# Interface chemistry of a minibinder against a CheX-like protein

The target is the chemotaxis phosphatase CheX-like domain-containing protein of *Clostridium chromiireducens*: MSHAKKNTKSCIIRTDVDINEFLLAVVRRTISVLDQVTKISVIQMDFEFLERDNTSLTGLTSIICIEDCRKLVVGFNYDNSLIKEIFRRYTKSMDIKEEETELYIKETASDLINITVGNVLSEFGKRDIAVKISIPLIIQETELLNNFSEINDRIVKIETEFGQMRVFCILSGNTFINKILDFK

The starting design is a 66-residue minibinder: MSALERLEEILERVVEARVEQLGIPREEAEAFKDFRLRRFEAKRRDGVDPEEFLRFYPPYWNGRVV

Computed backbone of the complex, before any changes:
């Protein structure tokens, strides 16, 4: 029996319905963050199902893992043209060498998901509710598919003049996610 | 403790986690820290208040952000 404190369980994300609401909150914050840090405007958004042939995640993918009542992966996948333009704008006041570019594109993608998800969770959380959030990771498409047997049937595709990005959420309790969440 | 010192502590914890728990090469994990410190300094030179920078840029882990 846990001796947990009185503050015991206002879960942000409990059901598939709550997951969709959380996904939409992440998308709204993504749009705001893109405008705020890069001035890139969103042209439109589309919902689509993730299917083997129909949704390729071959661009750059960043993930972050969350534990509330359930374990959840949030992911951003970017067309390469889009993340490169985001990087240029995100770092315009920095002196970045050509040899640093590939790594710093990845770190830009890591920053964006951390900023977005961290701020969404702040909107939903009370001060005395603990939600565990992982470090962000850059992940290959094969790792994503191998570690997540089912992906939500909803992905939000965000269109910009520089290309598309895809925002998704996955419920998961697999060993890979536990390893990421358990960084002490 | 200064904003810079707080940021450095957070980043060191993340570097350790990337190297020790996830097996990321140390050079790549150190690039994580270097990028964010350089960005912090660039924004500071642009006149951004260090505390405002940290508020916009929440810590990466452990639920205390919320």

The site spans a helical surface of the target, including Tyr90, Met94, Ile115 and the acidic Glu100, Glu107 and Asp111, and a loop bearing Ile135 and Leu137. The binder meets it with three helices and a C-terminal loop. All structures and changes in binding are computational predictions, unconfirmed by measurement. Each design carries binder mutations and is compared with its parent, the best design so far.

## Helix 2 and its surroundings

Arg39His with Tyr60Phe merits a look, because it is predicted to impair binding greatly. His39 on helix 2 keeps the packing against target Tyr90 and Met94. In the loop, Phe60 lacks the hydroxyl that bonded to target Asp111 and lies against Gly118 and Ile133 instead. Losing either the charge or the hydroxyl could be responsible.

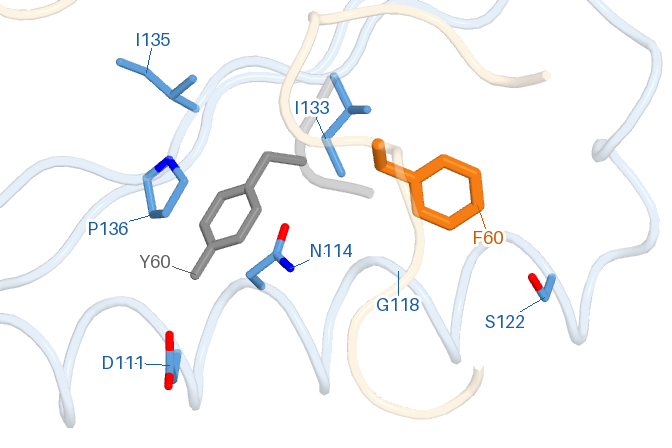
Tyr60Phe near target Asp111, Gly118 and Ile133, with the old side chain gray, the new one orange and target residues blue. Each close-up shows one of several predicted models, with close polar atoms joined by dashes; a bond that most other predictions lack is treated as absent in the text.

Introduced together, Gln21Asp, Phe32Tyr and Asn62Asp are a setback for predicted binding. The shorter Asp21 on helix 1 hardly reaches target Phe183, Asp62 loses a marginal contact with target Ile133, and Tyr32 still rests on target Glu107. Added negative charge may suit this acidic site poorly.

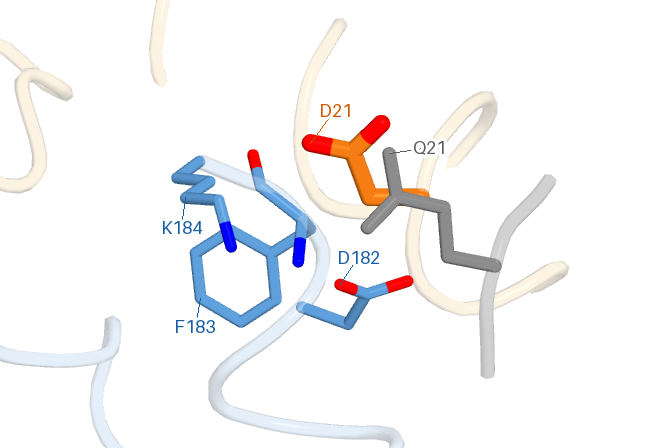
Gln21Asp beside target Asp182, Phe183 and Lys184.

Swapped into the parent, Phe32Ile and Phe35Asp sharply weaken modelled binding. The variant cannot be placed reliably, but the parent's Phe35 sits among target Tyr90, Thr91, Met94, Tyr104 and Glu107, where burying a carboxylate is probably costly.

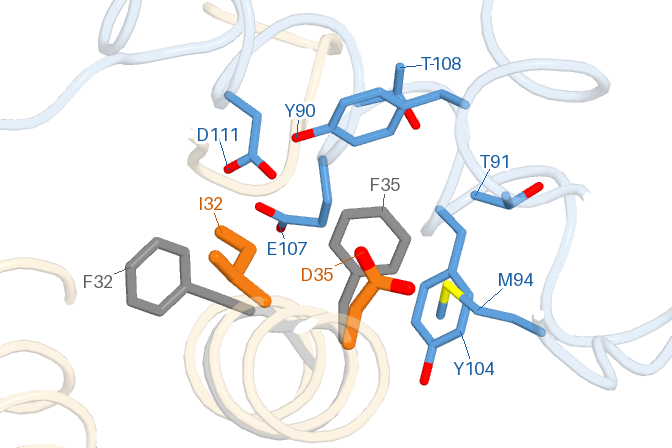
Phe35Asp and Phe32Ile laid onto the parent's pose, near target Tyr90, Met94 and Glu107.

The computed verdict on Gln21Glu, Phe35Leu and Tyr60His is much worse binding. No dependable pose emerges. Leucine keeps position 35 hydrophobic but offers less surface than the ring, although its effect cannot be separated from the other two.

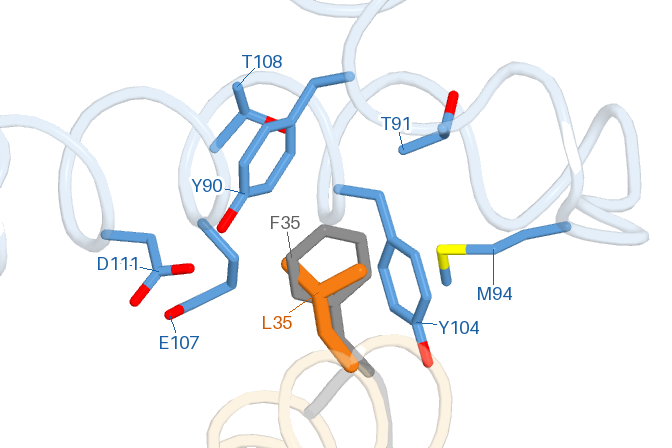
Phe35Leu among target Tyr90, Met94 and Tyr104.

Phe35Leu, Asp46Tyr and Phe56Ile are of interest because they greatly reduce predicted binding. The bound arrangement is again uncertain. The mutations remove the aspartate that bonded to target Ser93 and two interface rings, including the one on helix 3 that covered target Val37 and Ile115.

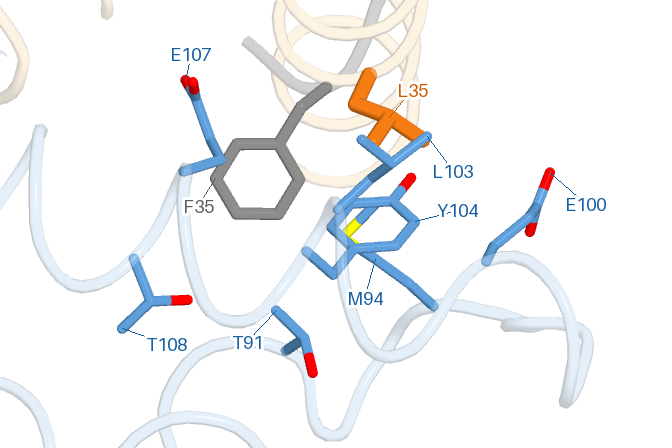
Phe35Leu with target Thr91, Leu103 and Tyr104.

In this binder, Phe35Trp, Arg36His and Arg38Val are a major setback for modelled binding. With no trustworthy pose, only the parent offers clues: Arg36 pairs with target Glu107 and Asp111, and Arg38 with target Glu100. Those salt bridges are presumably forfeited, and tryptophan may be too bulky.

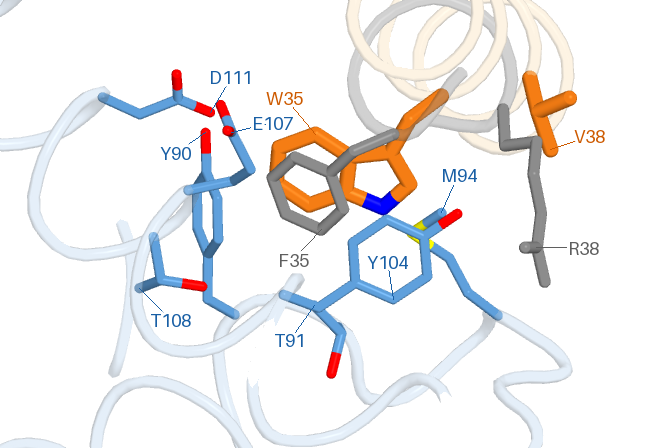
Phe35Trp and Arg38Val near target Met94, Tyr104 and Glu107.

## Helices 1 and 3 and the C-terminal loop

Placed in the parent, Arg45Gln, Tyr57Met and Trp61Phe impair predicted binding. None of the new side chains holds a stable contact, whereas Tyr57 lay on target Ile115 and Trp61 on target Ser134, Ile135 and Phe183. Arg45 only grazed the target, so the aromatic losses are the likelier cause.

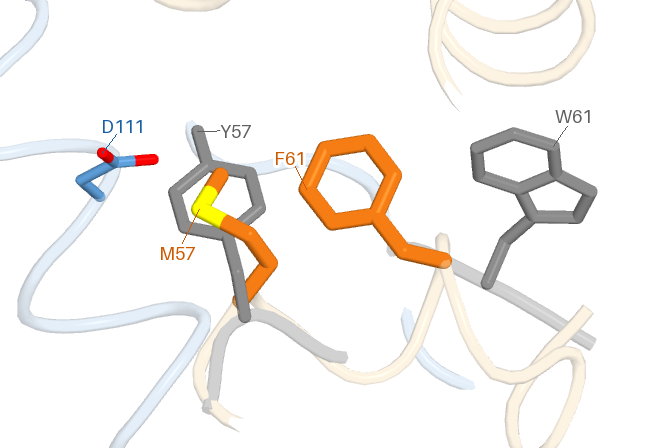
Trp61Phe and Tyr57Met with target Asp111, the parent laid onto the new pose.

For Leu22Met, Glu28Val and Phe56Trp, the predicted verdict is weaker binding. Met22 keeps target Leu137 but loses Ile135, and position 28 stays peripheral. Trp56 retains target Val37 and Ile115 but loses the target's Gln36, so the larger ring gains no new partner.

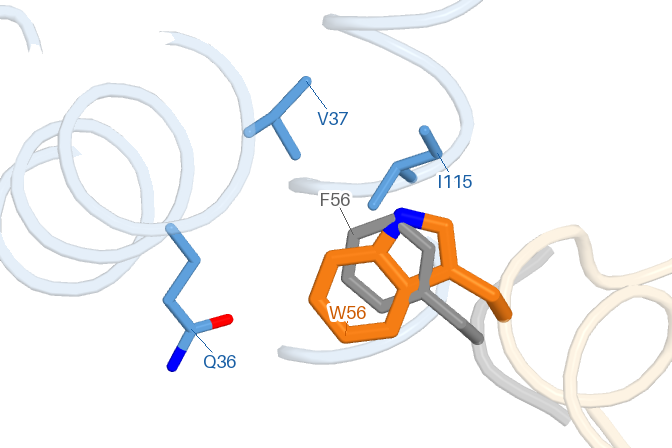
Phe56Trp beside target Gln36, Val37 and Ile115.

Arg18Trp with Ala42Leu deserves attention, because computed binding falls steeply. Trp18 trades a salt bridge with target Glu107 for packing on Ile135 and Leu137, while Leu42 settles against target Ser93 and Met94. The added packing may fail to repay the lost charge pair.

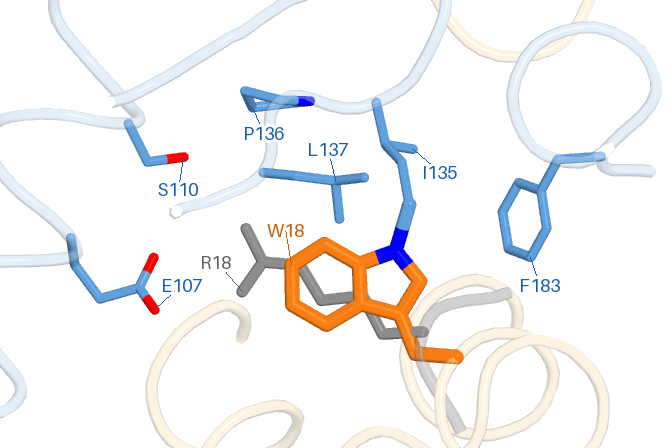
Arg18Trp near target Glu107, Ile135 and Leu137.

Introduced together, Gln21Lys, Ile24Ser and Pro58Phe are an improvement for predicted binding, and this design becomes the parent. Lys21 stays on target Phe183 and adds a salt bridge to Asp182 and a hydrogen bond to its backbone. Ser24 makes no lasting contact, and Phe58 only brushes target Asn114.

Nearby, binder Tyr57 gains a backbone hydrogen bond to target Asn114, binder Pro59 meets target Asn119, and binder Tyr60 bonds to the backbone of target Val131. Removing Pro58 may let the loop resettle, but no mutation can be credited alone.

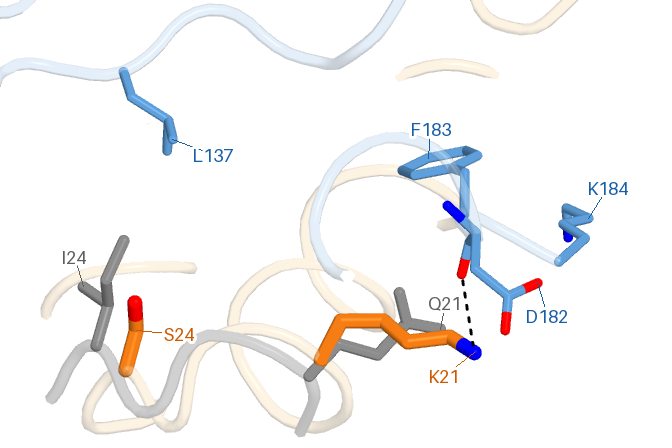
Gln21Lys and Ile24Ser with target Leu137, Asp182 and Phe183.

Swapped into this parent, Ala17Glu and Tyr60Trp leave modelled binding about the same and are not retained. Glu17 loses target Phe183. Trp60 gives up the bond to target Val131 but forms one to Asn114 and keeps Ile133, which may compensate.

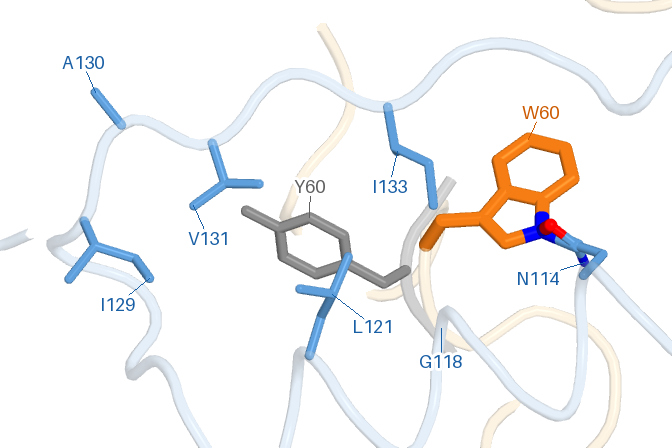
Tyr60Trp among target Asn114, Val131 and Ile133.

## The target's acidic patch and the surface around its Tyr90

The computed verdict on Lys21Arg with Arg36Gln is improved binding, and both are carried forward. Arg21 loses the links to target Asp182 and merely skims Lys179. Binder Gln36 replaces salt bridges to target Glu107 and Asp111 with a hydrogen bond to Asp111. Binder Asp46 regains its bond to target Ser93, but the contacts do not readily explain the gain.

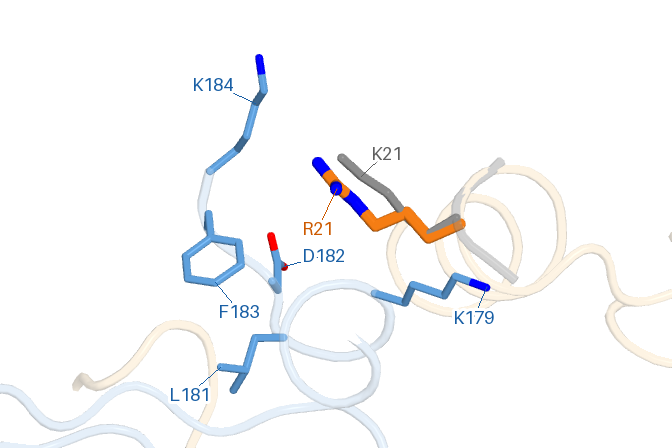
Lys21Arg near target Lys179, Asp182 and Phe183.

Arg21Asp, Arg39Val and Tyr57Asp are worth examining, because they severely impair predicted binding. In the parent, Arg39 hydrogen-bonds to target Tyr90 and pairs with Asp111, whereas Val39 keeps only the packing. Asp57 largely surrenders the ring's contacts with target Val37, Tyr90 and Ile115, a surface ill suited to charge. Asp21 does reach target Phe183.

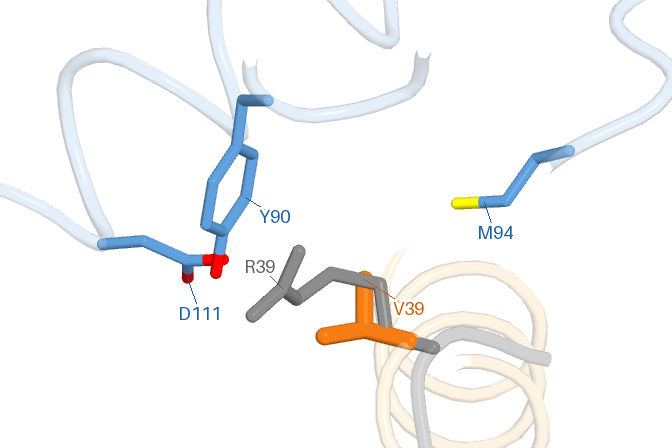
Arg39Val beside target Tyr90, Met94 and Asp111.

In the same parent, Phe35Leu and Phe56Tyr are a large setback for expected binding. Leu35 keeps target Met94 and Glu107 but loses Tyr90, Thr91 and Tyr104, suggesting an underfilled pocket. Tyr56 scarcely meets target Ile115 and Asn119, perhaps because its hydroxyl is hard to accommodate.

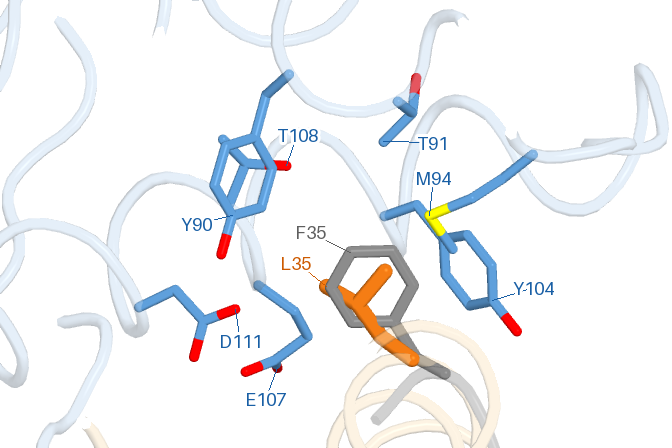
Phe35Leu with target Tyr90, Thr91, Met94 and Tyr104.

Substituted into the parent, Phe35Ile and Arg38Glu greatly weaken predicted binding. No reliable pose is found. Glu38 would put a negative charge near target Glu100, the arginine's former partner, and branched isoleucine probably fits the ring's pocket poorly.

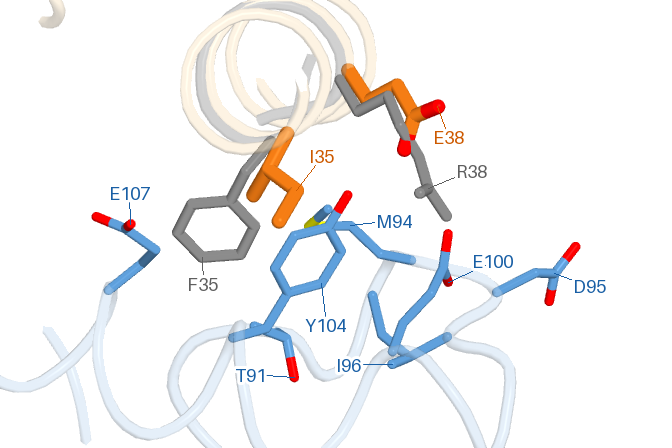
Phe35Ile and Arg38Glu laid onto the parent's pose, near target Asp95, Glu100 and Tyr104.

For Arg39Trp with Pro59Thr, the modelled verdict is much worse binding. Trp39 lies on target Tyr90 and Met94 without arginine's polar bonds, as histidine and valine did, suggesting that packing alone is insufficient. Thr59 leaves target Gly118 and Asn119, and binder Tyr60 loses its bond to target Val131.

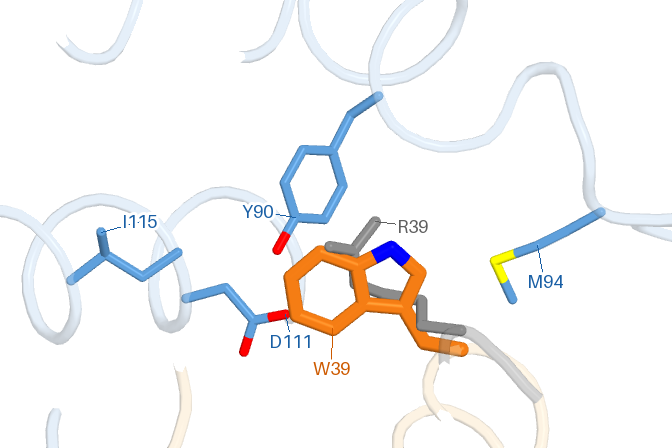
Arg39Trp near target Tyr90, Met94 and Asp111.

## What the target asks of a binder

The best design carries Gln21Arg, Ile24Ser, Arg36Gln and Pro58Phe relative to the start, and is predicted to bind far better: MSALERLEEILERVVEARVERLGSPREEAEAFKDFQLRRFEAKRRDGVDPEEFLRFYFPYWNGRVV

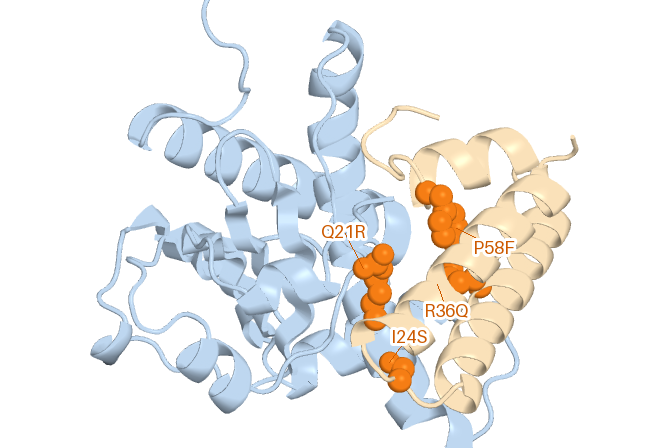
The final complex, with the target pale blue, the binder pale orange and side chains that differ from the start as orange spheres.

On binder helix 2, the predictions favor Phe35 in the pocket lined by target Tyr90, Met94 and Tyr104, with Arg38 and Arg39 reaching target Glu100 and Asp111. Neutral glutamine serves at binder position 36, at least alongside Arg21. On helix 1, they favor Arg18 opposite target Glu107 and Leu22 against target Ile135.

Farther along the binder, they favor the rings of Phe56 and Tyr57 over target Val37 and Ile115. The preferred loop has proline at 59, phenylalanine at 58, a hydrogen-bonding aromatic such as tyrosine or tryptophan at 60, and Trp61 on target Ile135.

The predictions disfavor designs that replace binder Phe35 or Phe56, remove the arginines at 18, 38 or 39, or put carboxylates against hydrophobic or acidic surfaces. Extra bulk is no dependable substitute for polar bonds. Because every design combines mutations, these preferences for individual positions remain inferences.